# Mutating a minibinder against a Hymenobacteraceae SHSP domain protein

The surface covered by this binder had two main parts: the target's N-terminal tail with the largely hydrophobic helical stretch that follows it, and an exposed β-strand edge flanked by nonpolar side chains. The target was an SHSP (small heat shock protein) domain-containing protein from Hymenobacteraceae. The 65-residue binder met it with two helices and a short strand between them.

Target sequence: MKLIKDKKFLQNIAHYIDVTNTIGGGVVQPQVRLQKGKKEAVLQVLLPSVQVEQCQVLLDKNQLTVMALHRNEDYPVLQAPLFHQEFVLPANVDYAQMRVVHKGHELRVHLPYLPSGPRLLDIEQL

Starting binder: SYEEAHLKFLSIHEELLNFSSKIVIEMSPKEIKDKPNLGEKERKKIIKRLENAFAELQKAFDEEQ

Co-folded model of the target and the binder:
Amino acid sequence: MKLIKDKKFLQNIAHYIDVTNTIGGGVVQPQVRLQKGKKEAVLQVLLPSVQVEQCQVLLDKNQLTVMALHRNEDYPVLQAPLFHQEFVLPANVDYAQMRVVHKGHELRVHLPYLPSGPRLLDIEQL
Amino acid sequence: SYEEAHLKFLSIHEELLNFSSKIVIEMSPKEIKDKPNLGEKERKKIIKRLENAFAELQKAFDEEQ
Repeated sequence: MKLIKDKKFLQNIAHYIDVTNTIGGGVVQPQVRLQKGKKEAVLQVLLPSVQVEQCQVLLDKNQLTVMALHRNEDYPVLQAPLFHQEFVLPANVDYAQMRVVHKGHELRVHLPYLPSGPRLLDIEQL
Repeated sequence: SYEEAHLKFLSIHEELLNFSSKIVIEMSPKEIKDKPNLGEKERKKIIKRLENAFAELQKAFDEEQ
């Protein structure tokens, strides 16, 4: 950590705190809807006034993270989380086939179901 | 000292950046809409601590000028 000791830095912190308190500094969850279909569910995440380039969607095992950050241009150590939401996905989702689509003011996360029902298994001869 | 307040502020800022809250998906839109934000209260506590640390940082800056 580098020591930054100047008045401009403190002014930028004050602005950062104001932004954090105003735009989602309380953790205002984005509006979220789940639409269930026969072969997939679609998780709709309504983006607050952010650009998709500021967004990241990360899948780690069954944890899906949807976030957006604003980086302070003068002091990059100050990053404002515009939103940050983690979802625990159910086990019946085929995580390898998930995809994310940006459309309008929302991200749509497609959650295809795992195949269900009977599966004929091959008999291996040793 | 300013150095101590500066370190404290950045430490709490890092807590805020790494903080996450979780929604468990149960394949029901109603359940998502009705579930409380389990992390909202805790995140607000971190933000309050950050505000307090900034006040200390500002005070230390002013006293050491």

All structures and mutation effects here were inferred from computational predictions, not measured. Each mutant was built on and compared with the current lead, the best design up to that point.

## Leu7Ala/Glu51Asp

The Leu7Ala/Glu51Asp mutant was predicted to bind far more weakly than the starting design. Leu7, in the binder's first helix, had rested against target Met1. Glu51, in the second, had touched target Ile17 and hydrogen-bonded to target Asn21. Both replacements are shorter and may have fallen short of those partners, but the mutant could not be placed reliably, and neither mutation could be blamed alone.

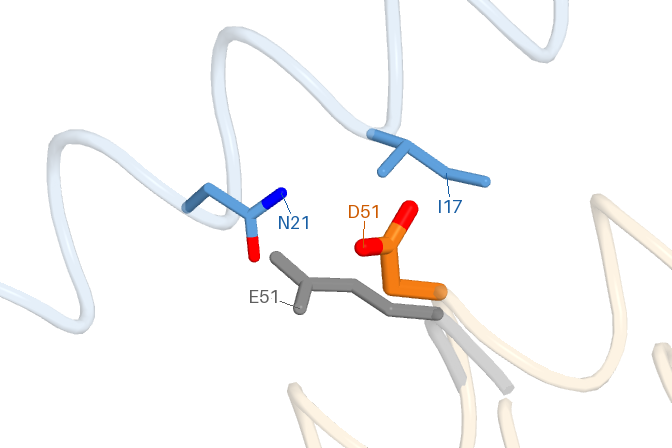
Glu51Asp beside target Ile17 and Asn21, with the old side chain in gray, the new one in orange and target residues in blue. Throughout, dashed lines are the polar contacts of just the one model drawn; the text counts only contacts that most of the models share.

## His6Ile/Phe54Val

With His6Ile/Phe54Val, the modelled interaction got weaker. In the first helix, His6 had contacted target Leu3 and hydrogen-bonded to the backbone of target Ile4. In the second, Phe54 had covered target Leu10, Ile13, Ala14 and Ile17. An isoleucine side chain cannot hydrogen-bond, and valine covers much less surface than phenylalanine, so either could have mattered. No dependable structure emerged to show the new contacts.

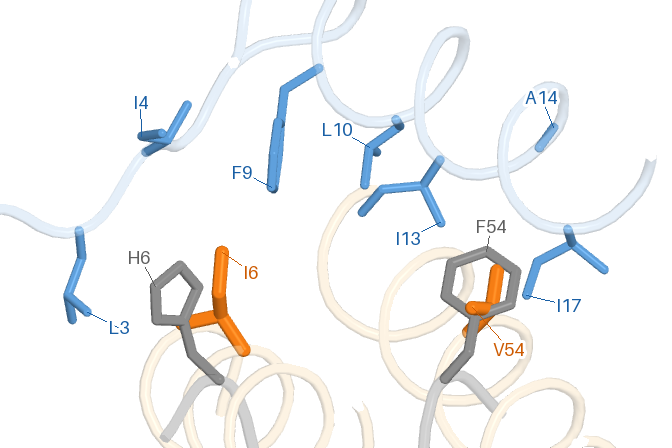
His6Ile and Phe54Val with target residues including Leu3, Ile4, Leu10, Ile13 and Ile17.

## Pro36Leu

Pro36Leu improved the modelled interface, and this mutant became the current lead. The proline, in the second helix, had made no consistent contact, whereas leucine reached target Val32. Elsewhere, binder Phe9 gained target Tyr16, and binder Leu16 and Leu17 gained target Pro81, while binder Met27 and Ile32 lost target Pro90 and Leu34, respectively. The benefit may have come from the added hydrophobic contact, from a more helix-friendly residue letting the binder settle differently, or both.

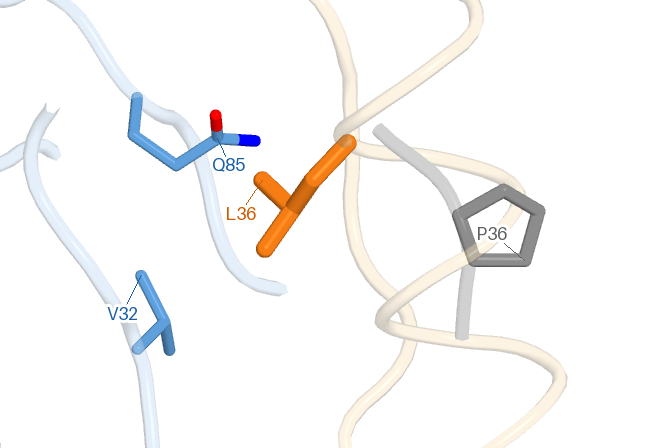
Pro36Leu near target Val32 and Gln85, with the old binder superimposed on the new pose.

## His6Lys/Val24Pro

The modelled interface deteriorated with His6Lys/Val24Pro. Lysine touched target Phe9 in place of histidine's contacts with target Leu3 and Ile4, and binder Tyr2 also let go of those two residues. In the binder's strand, proline only grazed target Val88, against which valine had packed. A looser hold on the target's tail was one plausible cause, and proline's poor fit in strands was another.

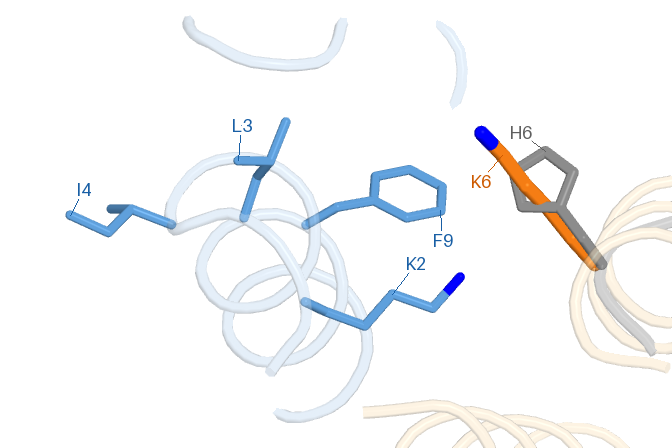
His6Lys among target Lys2, Leu3, Ile4 and Phe9.

## Ile23Val/Ile25Met

Ile23Val/Ile25Met left predicted binding about the same and was not kept. In the strand, Val23 retained target Phe87 but lost target Gln85. In the adjoining loop, Met25 traded target Leu43 for Leu111 and kept its other nonpolar neighbours. Binder Phe9 also lost target Tyr16. The backbone hydrogen bonds to target Glu86 and Val88 survived, suggesting that this pairing could accommodate different hydrophobic side chains.

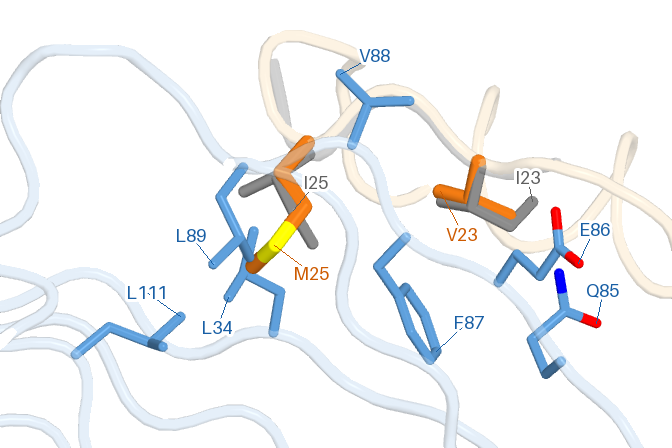
Ile23Val and Ile25Met with target Leu34, Leu111 and the stretch from Gln85 to Leu89.

## Leu10His

Leu10His made the modelled interaction much weaker. Binder Leu10, in the first helix, had lain against target Met1, and the mutant had no trustworthy placement. Leucine suits methionine's flexible, nonpolar side chain, so a polar ring probably disrupted that contact or the binder's own packing nearby.

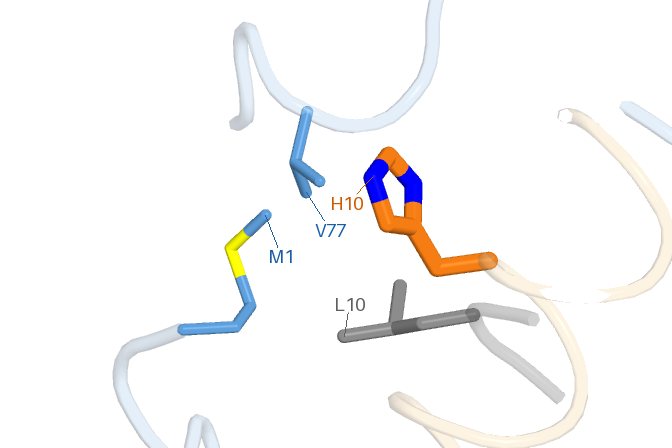
Leu10His near target Met1 and Val77, with the mutant overlaid on the earlier design's pose.

## Leu36Phe

Leu36Phe gave a mutant predicted to bind far more weakly. Leucine had fitted against target Val32, but with phenylalanine the binding geometry became uncertain. Since leucine had also outperformed proline, this second-helix position seemed to need a particular shape as well as hydrophobicity. A rigid aromatic ring may have been too bulky.

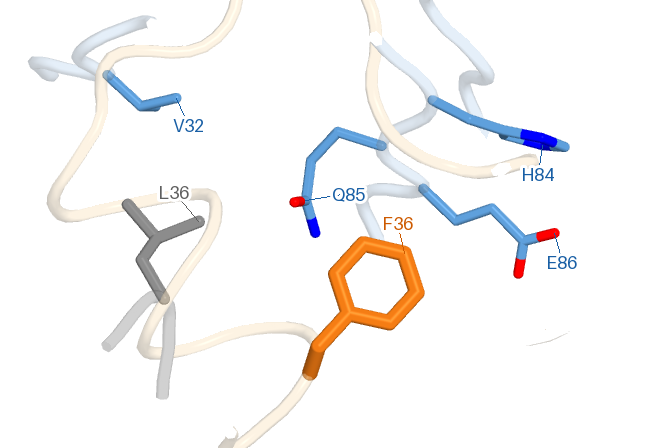
Leu36Phe overlaid on the earlier design's pose, beside target Val32, His84, Gln85 and Glu86.

## Glu3Asp/Leu10His

The modelled interface deteriorated sharply with Glu3Asp/Leu10His. Binder Glu3 and Leu10, both in the first helix, had touched target Leu3 and Met1, respectively, and the mutant's contacts could not be assigned reliably. Leu10His had already caused a large loss alone, so this result said little about shortening Glu3.

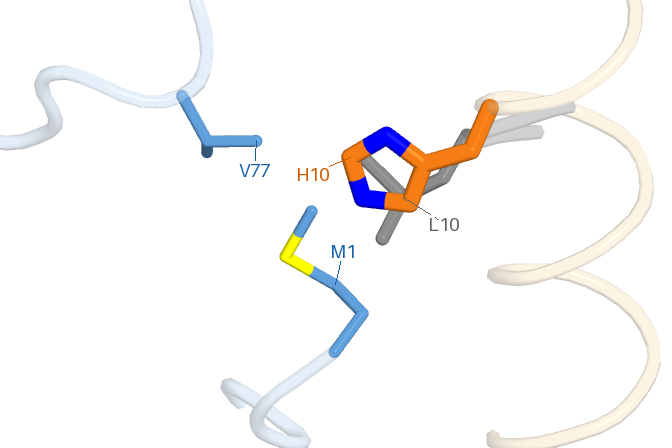
Leu10His from the double mutant, laid onto the earlier design's pose near target Met1 and Val77.

## Phe54Asn

With Phe54Asn, the binder was predicted to bind much more weakly. The phenylalanine had projected from the second helix onto target Leu10, Ile13, Ala14 and Ile17, and no reliable complex was obtained without it. A small polar amide is a poor match for that greasy helical face, so the ring probably served as a hydrophobic anchor. This also fitted the earlier loss with His6Ile/Phe54Val.

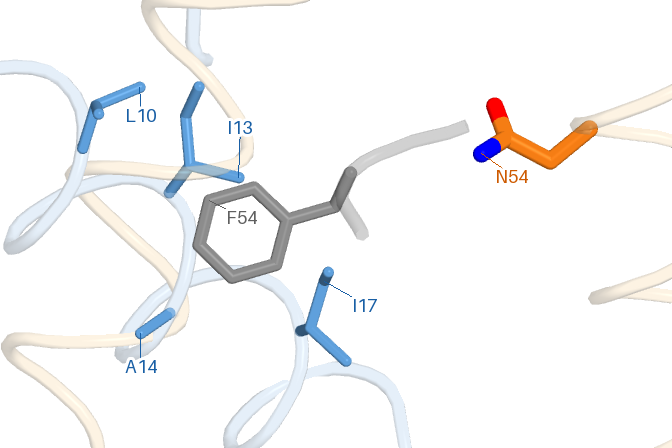
Phe54Asn superimposed on the earlier design's pose, facing target Leu10, Ile13, Ala14 and Ile17.

## Tyr2Arg

After Tyr2Arg, the modelled interaction was far weaker. At the start of the first helix, Tyr2 had lain along target Leu3, Ile4 and Lys5 and hydrogen-bonded to the Ile4 backbone. The arginine mutant found no convincing binding position. It probably missed the broad aromatic face, and its positive charge may have been unwelcome beside the lysine-rich tail.

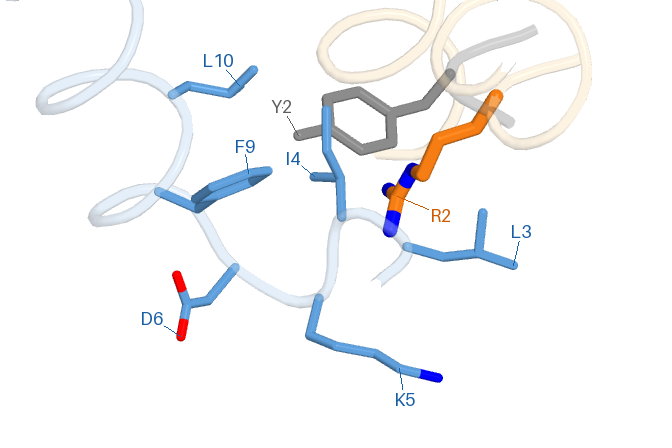
Tyr2Arg with target Leu3, Ile4, Lys5, Asp6, Phe9 and Leu10.

## Glu40Ala

Glu40Ala strengthened the modelled interaction and joined Pro36Leu in the current lead. The second-helix glutamate had rested against target Gln29, which alanine hardly reached. No new contact accounted for the gain. Alanine's preference for helices, or the removal of a charge from the interface, may have helped.

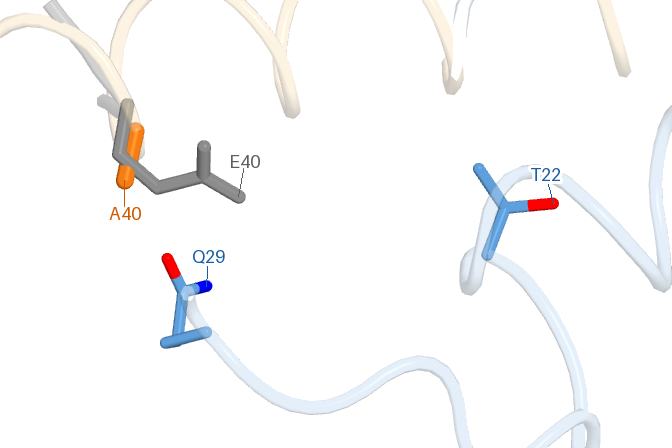
Glu40Ala near target Thr22 and Gln29.

## Phe61Gln

The Phe61Gln mutant was predicted to bind more weakly. Near the end of the second helix, Phe61 had spread across target Lys5, Asp6, Lys7 and Leu10. Glutamine still touched target Leu10 and formed a hydrogen bond to the backbone of target Lys5, while binder His6 added packing against target Ile4. These additions apparently did not make up for the surface the ring had covered.

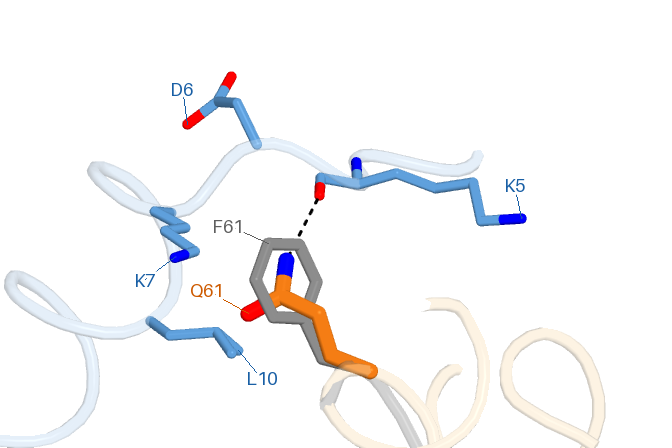
Phe61Gln beside target Lys5, Asp6, Lys7 and Leu10.

## His13Leu/Leu36Pro

His13Leu/Leu36Pro caused a large deterioration in the modelled interface. In the first helix, His13 had hydrogen-bonded to target Tyr16 and the backbone of target Val77. Leucine touched both residues but could form neither bond. Proline at binder position 36 gave up target Val32, and binder Ile25 lost target Leu89. Undoing the earlier Pro36Leu gain probably contributed, so the cost of replacing the histidine could not be separated out.

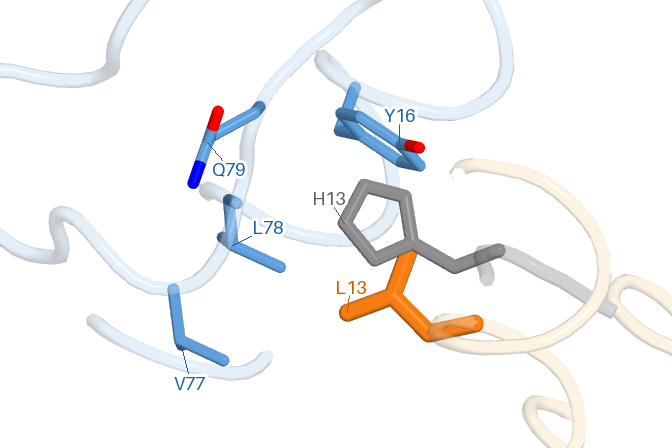
His13Leu with target Tyr16, Val77, Leu78 and Gln79.

## Ser21Val/Val24Asp

Ser21Val/Val24Asp was predicted to bind more tightly, and both strand mutations were carried into the current lead. Ser21 had hydrogen-bonded to target Gln85 and Glu86, whereas Val21 paired its backbone with those of target His84 and Glu86. Asp24 kept little of valine's contact with target Val88. Binder Arg43 gained a hydrogen bond to the backbone of target Leu82, and binder Ile23 lost target Gln85. Valine favors strands and may have extended the pairing, although neither mutation was tested alone.

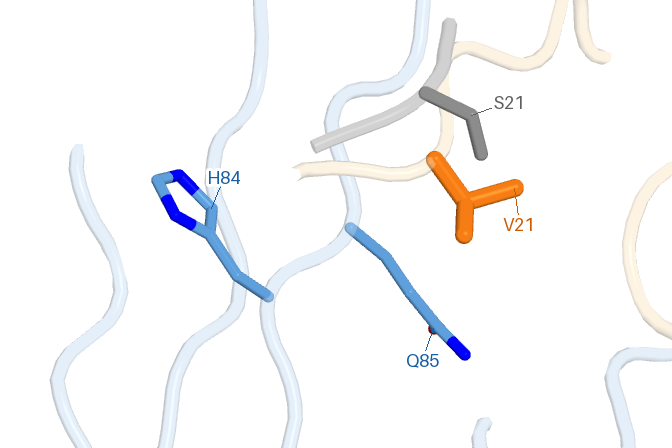
Ser21Val next to target His84 and Gln85.

## Asp24Ile/Phe61Asp

The modelled interaction became far weaker with Asp24Ile/Phe61Asp. Isoleucine restored the strand's packing against target Val88, but of phenylalanine's partners, Asp61 kept only target Leu10. Binder Phe9 and Ile25 lost target Tyr16 and Leu43, respectively, and binder Arg43 exchanged its bond to target Leu82 for contact with target Gly25. Given the Phe61Gln result, the missing ring was the likelier cause, though this pair did not isolate it.

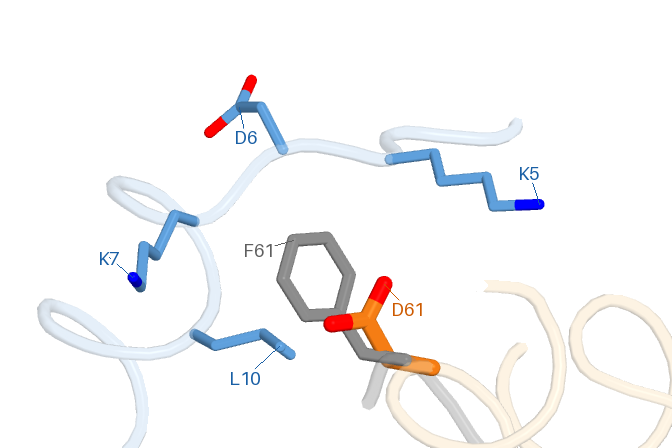
Phe61Asp among target Lys5, Asp6, Lys7 and Leu10.

## Glu51Val

Glu51Val greatly weakened the modelled interaction. Valine still reached from the second helix to target Ile17, but the hydrogen bond to target Asn21 disappeared. Binder Leu16 also lost target Tyr16, and binder Arg43 lost its bond to target Leu82. The position seemed to need both length and a polar tip, which would also fit the loss with Leu7Ala/Glu51Asp.

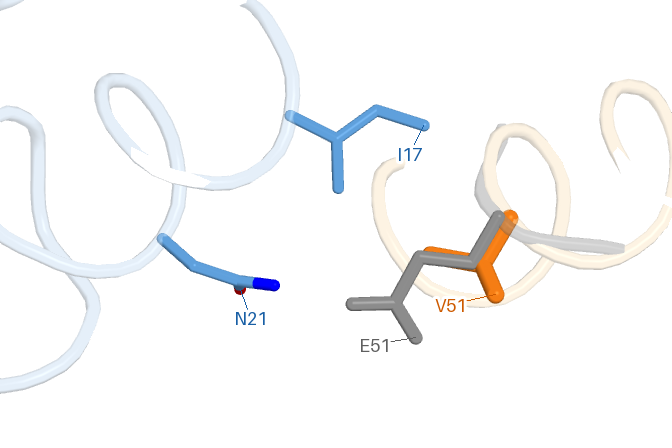
Glu51Val facing target Ile17 and Asn21.

## Tyr2Gly/Lys22Gln

Much weaker binding was predicted for Tyr2Gly/Lys22Gln. Glycine only brushed target Ile4, giving up tyrosine's packing and hydrogen bond along the tail. In the strand, glutamine retained little of lysine's contact with target Glu86. Binder His6 lost its bond to target Ile4, and binder Leu10 and Leu16 came away from target Met1 and Tyr16, respectively. As with Tyr2Arg, removing the ring probably loosened the tail, but losing a positive charge beside the target glutamate may also have hurt.

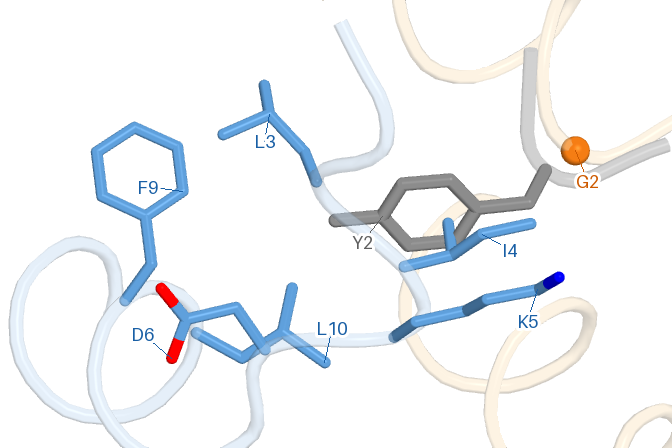
Tyr2Gly with target Leu3 through Asp6, Phe9 and Leu10.

## Ile47Asn

The modelled interaction was essentially unchanged by Ile47Asn, and the current lead stayed as it was. Like isoleucine, asparagine touched target Thr20 from the second helix, and it added a hydrogen bond to that residue's backbone. Meanwhile, binder Arg43 lost its bonds to the backbones of target Thr20 and Leu82. The gain and losses may have roughly cancelled.

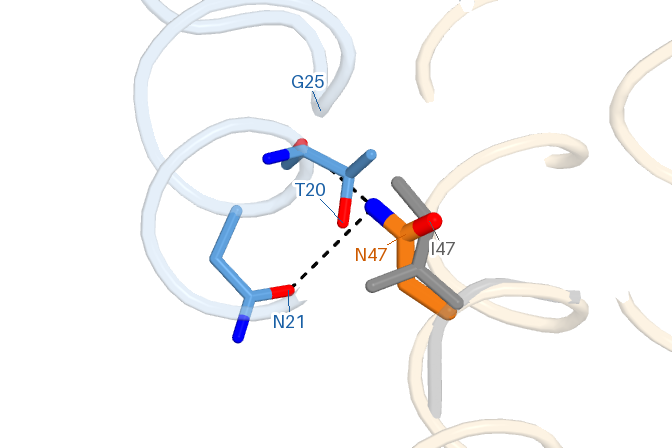
Ile47Asn near target Thr20, Asn21 and Gly25.

## The final lead: Ser21Val/Val24Asp/Pro36Leu/Glu40Ala

The best design overall combined these four mutations. It was predicted to bind far more tightly than the starting binder, and its interface was modelled with confidence.

Final binder: SYEEAHLKFLSIHEELLNFSVKIDIEMSPKEIKDKLNLGAKERKKIIKRLENAFAELQKAFDEEQ

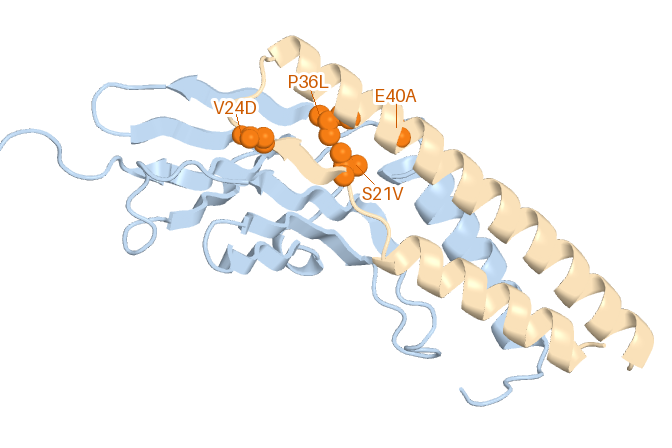
The whole final complex, with the target in pale blue, the binder in pale orange and side chains that differ from the start as orange spheres.

## What this target wants from a binder

Along the target's tail and helical stretch, the predictions favored aromatic rings at binder positions 2, 54 and 61, with nonpolar Leu10 against target Met1. They also favored the long, polar binder Glu51 opposite target Asn21. Binder His6 and His13 supplied hydrogen bonds that looked worth keeping, though that evidence came only from double mutants.

At the target's strand edge, the favored designs paired binder positions 21, 23 and 25 with the target backbone and placed hydrophobic side chains at 23 and 25. Binder Val21 and Asp24 did well together, as did leucine at 36 and alanine at 40 individually, while position 47 accepted either isoleucine or asparagine. The predictions argued against small, polar or charged replacements for the aromatic anchors, histidine at 10, a short side chain at 51, proline or phenylalanine at 36 and, less certainly, proline within the strand.